# A minibinder against L-dopachrome isomerase

The site on L-dopachrome isomerase from Crepidotus variabilis poses a mixed chemical problem. Nonpolar side chains lie among arginines, lysines and glutamines, so a partner must cover oily surface while satisfying the polar groups it displaces from water. The partner here is a 65-residue, four-helix minibinder. All structures and binding changes are computed by a model, not measured.

Target: MPLITLITNVQVEDSKGLNLELSKFSSETLGMPHIIISVNVVQSDSLSFAGSFDPAFFLKVESLGDNISPEANVKYTEAYSTFLKDKLSIPNDRGFIFFVDVGKTNIGFKGTTVAVLQEALAKVTEAQGDRSETLIQNRILSR

Starting binder: KKKKSREEIEELAEIYAGLNEEEQLEFLSAIADELTPEDVDTFLELLKNEKGYEIAYDFFFIRYA

This is the structural model for those sequences.
């Protein structure tokens, strides 16, 4: 479920193309399926950093704490800094990368919180463990 | 754990699509720990436009939340 937000004052010729590149890069970097990652790329001429409009960025990685940690964030910063330099020619001292542990009680989805959904799913999985294995085996064998 | 071949994931997707909704949740619970992130992407891609796609997407979206 991570949400990746990039804001830059650099012109982006193909913003949907950059979005897909950032999404696939984030999948590899964070170790998550690409299809559950959301990315927003925002071009803004009015973004300034350190008092100037020279090339700059603001990158936010919103995720659960299980996926972000002090040690991991150092590695993520190195990876994303390389991405921004390679794709947009922005130096790594011209913006911040924010890693935000959103907390599963603070994410709404499907009309409730992720914490509620995860608890409900864990109860279903626990109650149906042995039956699920039998069902799968029967379906495989019946083919 | 090692990523699966496309053929292995195609077999899982075919079985899944033939299940009812309760069986689909049980199936996902049973196989989820065997799938790499890349396997999950392939599985969901193959299920696009199939019955139970939304159940599988939500399952993995919540699991990786």
């Amino acid at each position: 479920m991570p949400l990746i937000t990039l804001i830059t004052n650099v012109q982006v010729e193909d913003s949907k193309g950059l979005n897909l590149e950032l999404s696939k890069f984030s999948s590899e970097t964070l170790g998550m399926p690409h299809i559950i990652i959301s990315v927003n790329v925002v071009q803004s001429d009015s973004l300034s950093f350190a008092g100037s409009f020279d090339p700059a960025f603001f990158l936010k990685v919103e995720s659960l704490g299980d996926n972000i940690s002090p040690e991991a964030n150092v590695k993520y910063t190195e990876a994303y800094s390389t991405f921004l330099k390679d794709k947009l020619s922005i130096p790594n001292d011209r913006g911040f990368i924010f890693f935000v542990d959103v907390g599963k009680t603070n994410i709404g989805f499907k009309g409730t919180t992720v914490a509620v959904l995860q608890e409900a799913l864990a109860k279903v999985t626990e109650a149906q463990g042995d039956r699920s294995e039998t069902l799968i085996q029967n379906r495989i064998l019946s083919r | 754990k090692k990523k699966k071949s496309r053929e292995e994931i195609e077999e899982l997707a075919e079985i899944y699509a033939g299940l009812n909704e309760e069986e689909q949740l049980e199936f996902l619970s049973a196989i989820a720990d065997e799938l790499t992130p890349e396997d999950v992407d392939t599985f969901l891609e193959l299920l696009k436009n199939e019955k139970g796609y939304e159940i599988a997407y939500d399952f993995f979206f919540i699991r990786y939340a």

Each trial mutates the reference, the best design so far, and is compared with it. Mutated residues belong to the binder, and the residues they touch belong to the target.

Trial 1. Leucine in place of Pro37 accompanies methionine in place of Phe61. The proline rests on target Gly31, Met32 and Pro33, the phenylalanine on Met1, Ile36 and Phe109. The pair appears detrimental to predicted binding. No reliable complex emerges, so the loss of either ring could be responsible.

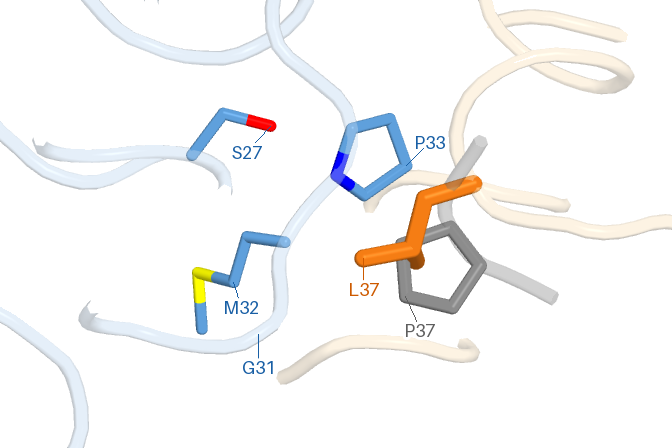
Leucine in place of Pro37 near target Gly31, Met32 and Pro33, with the old side chain gray, the new orange and the target blue. The close-ups each come from a single predicted structure, whose polar contacts are dashed; the description keeps to bonds found in a majority of the models.

Trial 2. Leucines replace Glu11 and Asp41, and isoleucine replaces Asp58. Glu11 grazes target Arg143, Asp41 hydrogen-bonds to the backbone of His34 and Ile35, and Asp58 pairs with Lys110. So altered, the binder is predicted to underperform the reference badly. Its placement becomes uncertain, plausibly because hydrocarbon can supply neither hydrogen bonds nor countercharge.

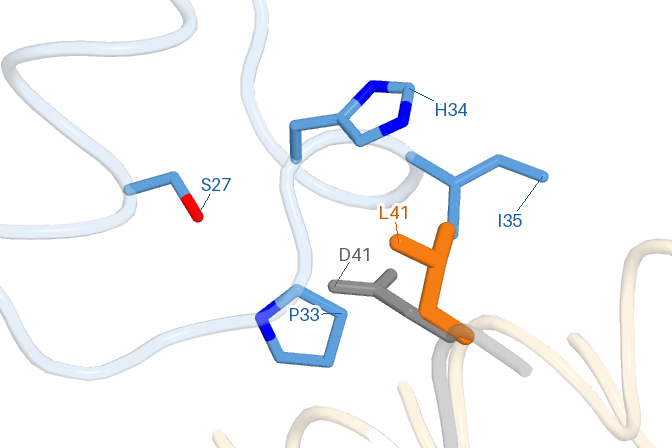
Leucine in place of Asp41, near target Pro33, His34 and Ile35.

Trial 3. Leucine replaces Phe27, which lies against target Ile136, and glutamine replaces Pro37, which covers Gly31 through Pro33. The binder is likely looser than the reference in the model, and again finds no dependable position. Both trials removing Pro37 have lost ground, though neither isolates it.

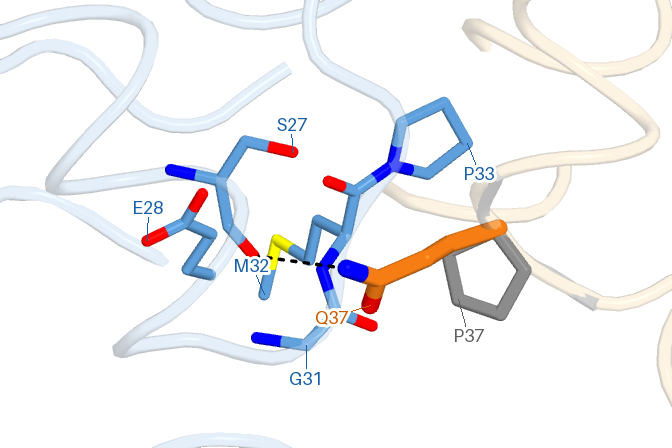
Glutamine in place of Pro37, near target Gly31, Met32 and Pro33.

Trial 4. Alanine in place of Glu26 comes with tyrosine in place of Phe61. The glutamate hydrogen-bonds to target Gln128 and pairs with Arg131; the ring touches Met1, Ile36 and Phe109. Predicted recognition is intact, and the reference stays. Tyrosine keeps the ring's contacts, while alanine merely touches Gln128 and Ser132, suggesting that the glutamate's polar bonds are dispensable.

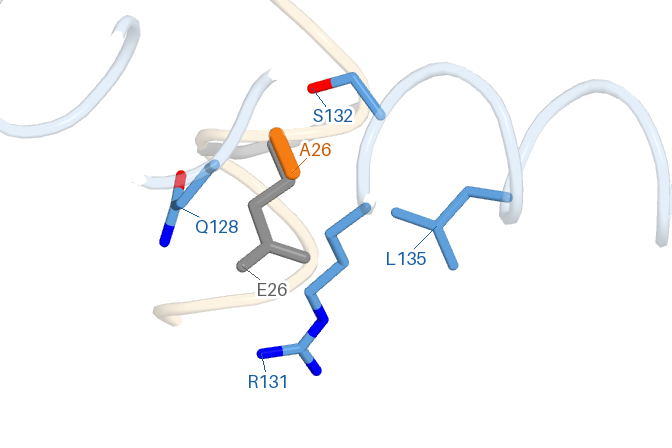
Alanine in place of Glu26, near target Gln128, Arg131 and Ser132.

Trial 5. Aspartate replaces Glu11, isoleucine Glu23 and leucine Tyr64. The originals respectively graze target Arg143, pair with Arg139, and cover Pro33 and Ile36. If these mutations are applied, binding is expected to stay flat, so none is kept. The Arg139 salt bridge disappears, but leucine preserves the tyrosine's packing, which apparently needs no aromatic ring.

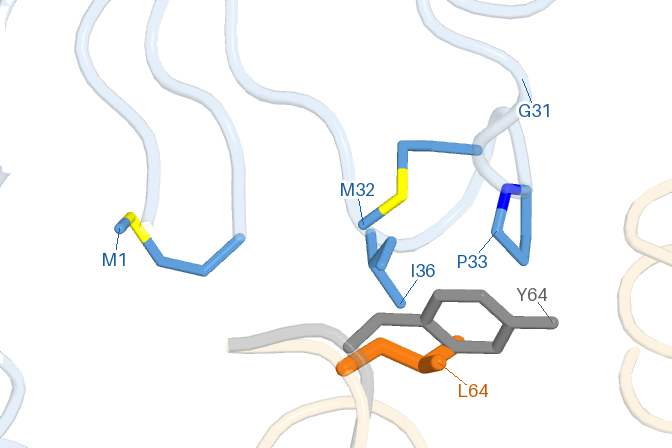
Leucine in place of Tyr64, near target Pro33 and Ile36.

Trial 6. Leucine replaces Glu26, the partner of target Gln128 and Arg131, and methionine replaces Leu44, which touches Ile35. The pair appears beneficial to predicted binding and is carried forward. Leu26 lies against Gln128 and Ser132, while Met44 only brushes Ile35. Leucine may cost less to withdraw from water than glutamate, but the credit cannot be divided.

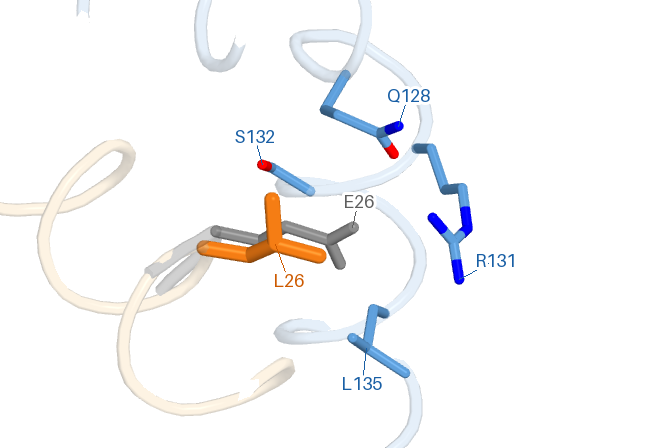
Leucine in place of Glu26, near target Gln128, Arg131 and Ser132.

Trial 7. Leucine replaces Phe27, against target Ile136, and asparagine replaces Asp41, bonded to the His34 and Ile35 backbone. With both in place, the binder is predicted to underperform the reference. Leucine still reaches Ile136, but asparagine keeps only the bond to His34. A carboxylate, with two accepting oxygens, probably suits consecutive backbone NH groups better.

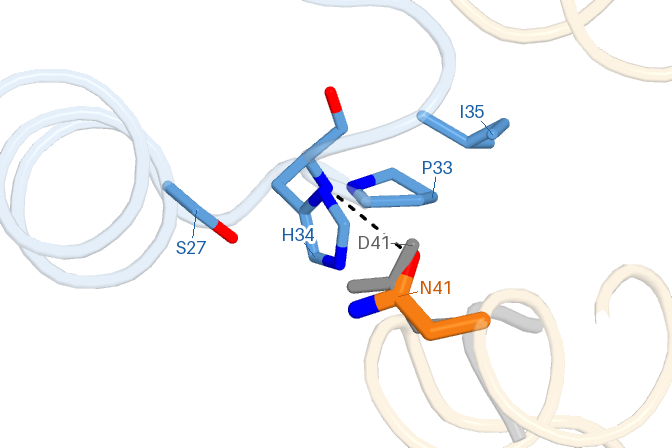
Asparagine in place of Asp41, near target His34 and Ile35.

Trial 8. Aspartate replaces Glu34, valine Phe61 and alanine Ile62. Glu34 has no steady partner, Phe61 touches target Met1, Ile36 and Phe109, and Ile62 touches Phe109, Leu117 and Gln118. The modelled binder is likely tighter and becomes the reference. Val61 trades Ile36 for Val114, and Ala62 retains a backbone hydrogen bond to Gln118. Binder Tyr57 regains a bond to the Ile35 backbone that lapsed in trial 6, and binder Ala65 reaches Lys104. Smaller side chains may let the fourth helix seat better.

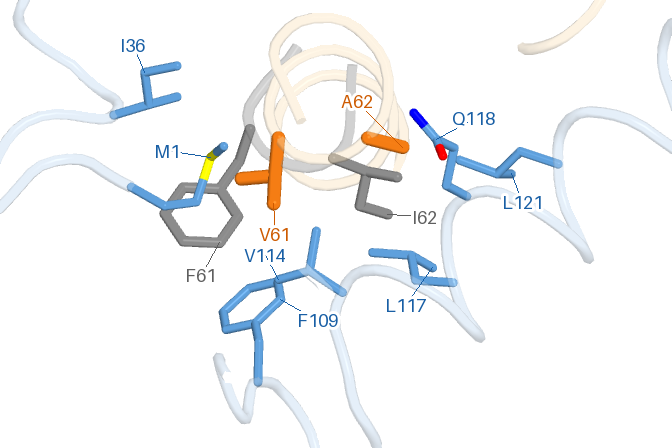
Valine in place of Phe61 and alanine in place of Ile62, near target Met1, Phe109, Val114 and Gln118.

Trial 9. Aspartate replaces Ser29, tyrosine Phe60 and threonine Val61. The first two originals skim target Thr125 and Ile36 respectively; the valine meets Met1, Phe109 and Val114. Predicted recognition is poorer. Despite new polar contacts elsewhere, position 61 loses Val114 and binder Tyr57 loses its backbone partner. Threonine's hydroxyl may sit poorly in this oily patch.

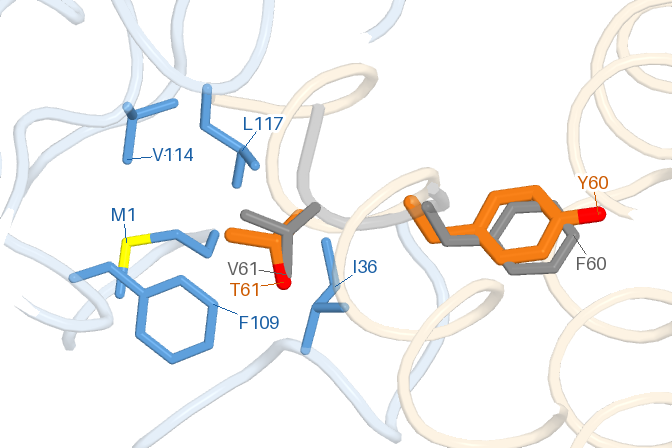
Threonine in place of Val61 and tyrosine in place of Phe60, near target Ile36, Phe109 and Val114.

Trial 10. Leucine replaces Phe60, which skims target Ile36, and asparagine replaces the terminal Ala65, which touches Lys104. If both are applied, binding is expected to fall steeply. Asparagine meets target Leu64 instead, and binder Tyr57 loses its hydrogen bond and its contact with Ile36. Either mutation may unseat the helix.

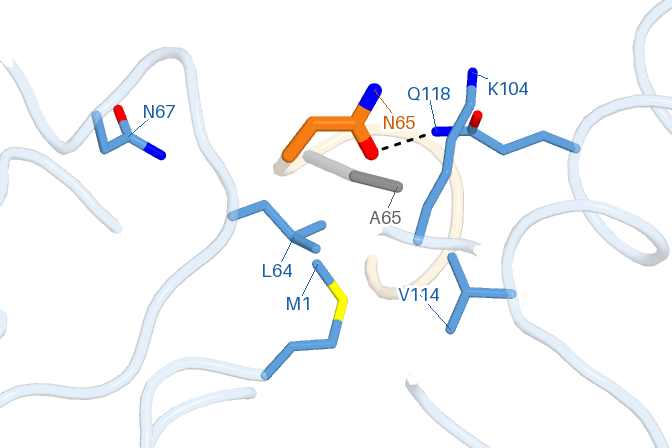
Asparagine in place of Ala65, near target Leu64 and Lys104.

Trial 11. Isoleucines replace Glu22, which hydrogen-bonds to target Gln128, and Thr36, a loop residue with no steady partner. The pair appears strongly detrimental to predicted binding. Ile22 lies against Gln128, and the new loop residue stays out of contact. Binder Tyr57 and Val61 both lose contacts, a distant effect that the local changes do not explain.

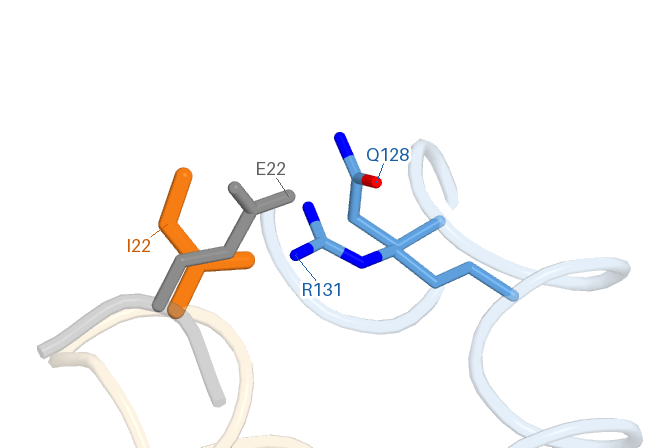
Isoleucine in place of Glu22, near target Gln128 and Arg131.

Trial 12. Isoleucine replaces Val61, against target Met1, Phe109 and Val114, and aspartate replaces Tyr64, against Met32, Pro33 and Ile36. With these in place, the binder is predicted to fall far short of the reference. Ile61 touches only Met1 and Ile36, and Asp64 scarcely reaches its patch. A short, charged side chain probably cannot do what leucine did in trial 5.

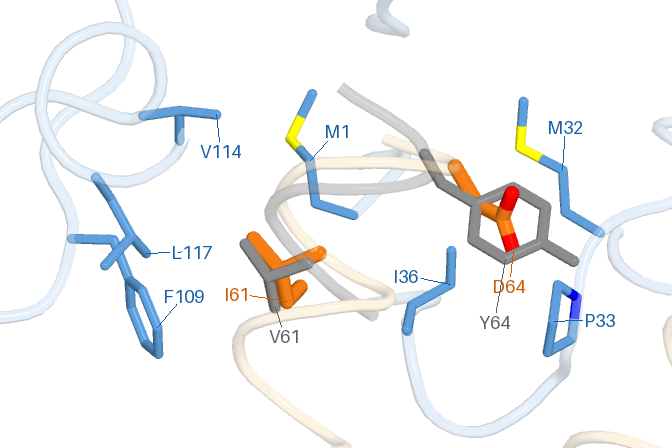
Isoleucine in place of Val61 and aspartate in place of Tyr64, near target Met1, Pro33, Ile36 and Phe109.

Trial 13. Leucine replaces Glu23, and tyrosines replace Asp41 and Ala65. The originals respectively engage target Arg139, the His34 and Ile35 backbone, and Lys104. The modelled binder is likely much looser and has no trustworthy placement. Glu23 seemed expendable in trial 5, so suspicion falls on the lost Asp41 bonds and the added bulk.

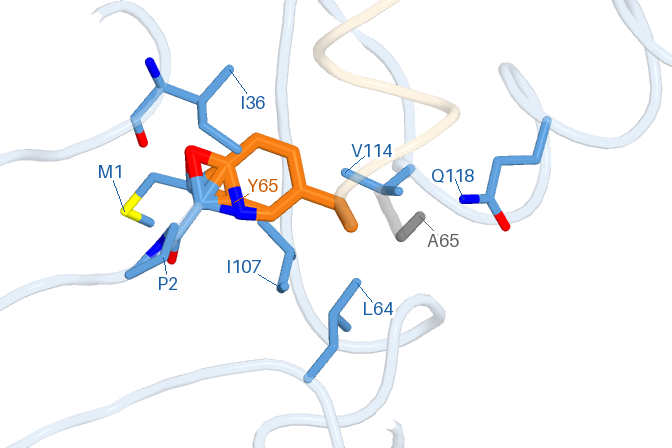
Tyrosine in place of Ala65, near target Met1, Leu64 and Val114.

Trial 14. Isoleucine replaces Leu26, against target Gln128 and Ser132, and leucine returns in place of Met44, against Ile35. Predicted recognition is poorer. Both keep their partners, but binder Glu23 loses Arg139 and binder Val61 loses Val114. Isoleucine branches nearer the backbone and may shift the second helix, although the reversion could equally matter.

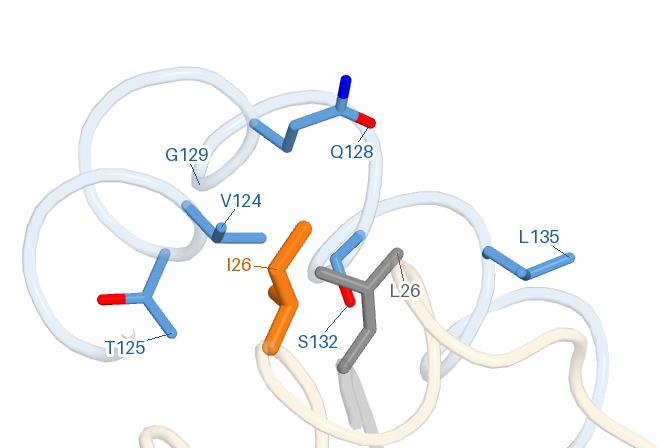
Isoleucine in place of Leu26, near target Gln128 and Ser132.

Trial 15. Tryptophan replaces Asp58, which pairs with target Lys110, and glycine replaces Tyr64, which covers Met32, Pro33 and Ile36. If both are applied, binding is expected to go down. Tryptophan spreads over Phe109, Lys110 and Leu117, but this apparently cannot repay the lost salt bridge, the vacated patch and the broken hydrogen bond of binder Tyr57.

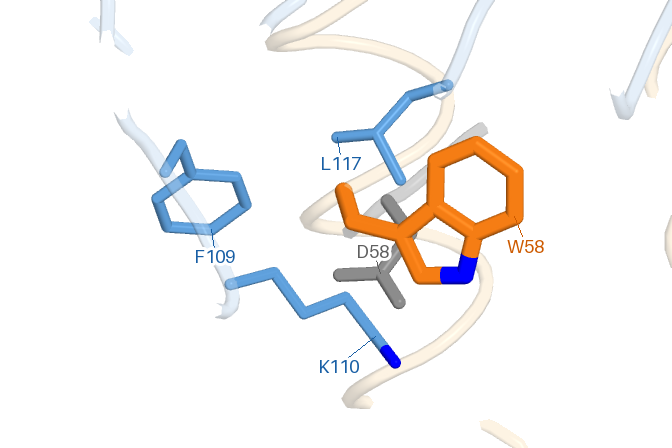
Tryptophan in place of Asp58, near target Phe109, Lys110 and Leu117.

Trial 16. Isoleucine in place of Glu22, the hydrogen-bond partner of target Gln128, comes with phenylalanine in place of Arg63, which has no steady contact. The pair appears beneficial to predicted binding and is carried forward. Ile22 lies against Gln128, while Phe63 makes no lasting contact, so the contacts leave the gain unexplained. The contrast with trial 11 suggests that the binder's Thr36 mutation did the harm there.

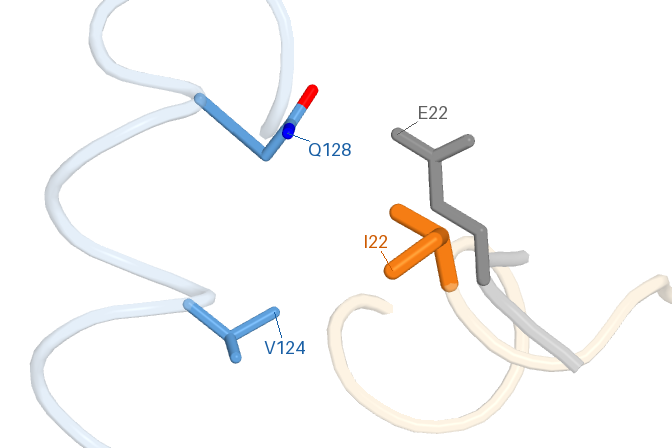
Isoleucine in place of Glu22, near target Val124 and Gln128.

Trial 17. Isoleucine replaces Leu26, now touching target Thr125, Gln128, Ser132 and Leu135. Alanine replaces Tyr57, which bonds to the Ile35 backbone and touches Ile35, Ile36 and Phe109. With both in place, the binder is predicted to underperform the reference by a wide margin. Isoleucine keeps only Gln128 and Ser132, and alanine loses contact altogether, probably removing an anchor.

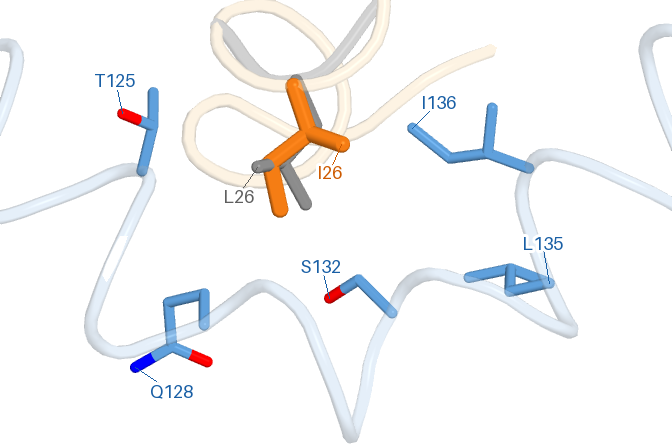
Isoleucine in place of Leu26, near target Thr125, Gln128, Ser132 and Leu135.

Trial 18. Tryptophan replaces Glu23, glutamine Leu26 and threonine Pro37. The originals respectively pair with target Arg139, lie along the helix around Gln128, and cover Gly31 through Pro33. The modelled binder is likely looser. Tryptophan adds packing and glutamine bonds to the Thr125 backbone, but the salt bridge and the Gly31 contact vanish. Losing proline's rigidity may again contribute.

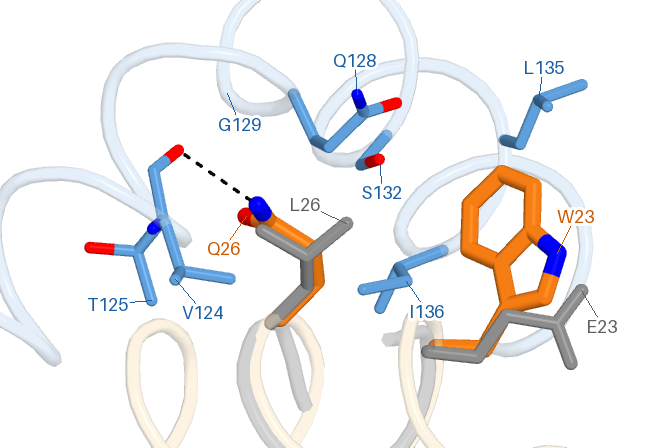
Glutamine in place of Leu26 and tryptophan in place of Glu23, near target Thr125, Ser132, Leu135 and Ile136.

Trial 19. Glutamine replaces Leu19, leucine Ala30 and glutamate Tyr57. The originals respectively touch target Arg139, Ile136, and the patch of Ile35, Ile36 and Phe109. Predicted recognition is far poorer. Positions 19 and 30 lose contact. Glutamate pairs with Lys110, but this seems a poor substitute for tyrosine's ring and hydrogen bond.

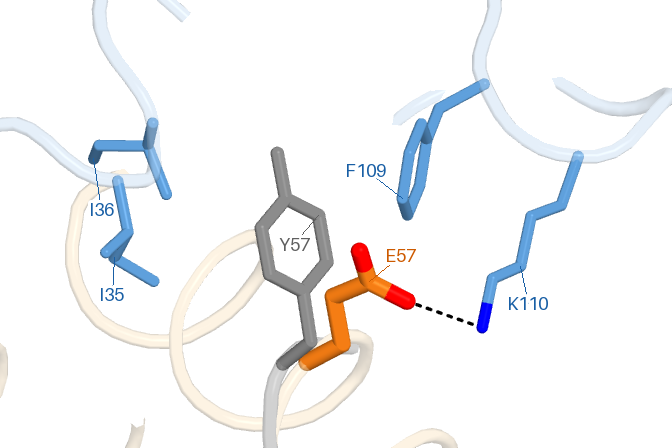
Glutamate in place of Tyr57, near target Ile35, Phe109 and Lys110.

The best design is that of trial 16, which also carries the mutations of trials 6 and 8. It is predicted to bind far better than the starting binder, with a confidently modelled interface.

Final binder: KKKKSREEIEELAEIYAGLNEIEQLLFLSAIADDLTPEDVDTFMELLKNEKGYEIAYDFFVAFYA

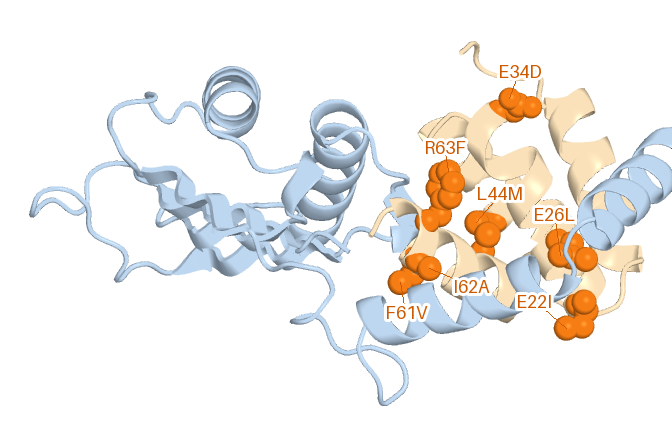
The final complex, with the target pale blue, the binder pale orange and side chains that differ from the start as orange spheres.

The predictions, all drawn from combined mutations, favor a binder that grips the target from Gly31 to Ile36, with proline at binder position 37, aspartate at 41 facing the backbone, tyrosine at 57 and a sizeable hydrophobic side chain at 64. Toward target Phe109, Val114 and Gln118, they favor compact valine and alanine at 61 and 62, alongside aspartate at 58 for Lys110 and alanine at 65. Along the target helix bearing Gln128, they favor leucine at 26 and accept isoleucine at 22, while binder glutamates meet Arg139 and Arg143.

They disfavor replacing Pro37, Asp41 or Tyr57, placing charge or glycine at 64, and enlarging Ala65. Extra hydrophobic bulk is not reliably rewarded, and even binder residues without target contacts, such as Thr36, may matter.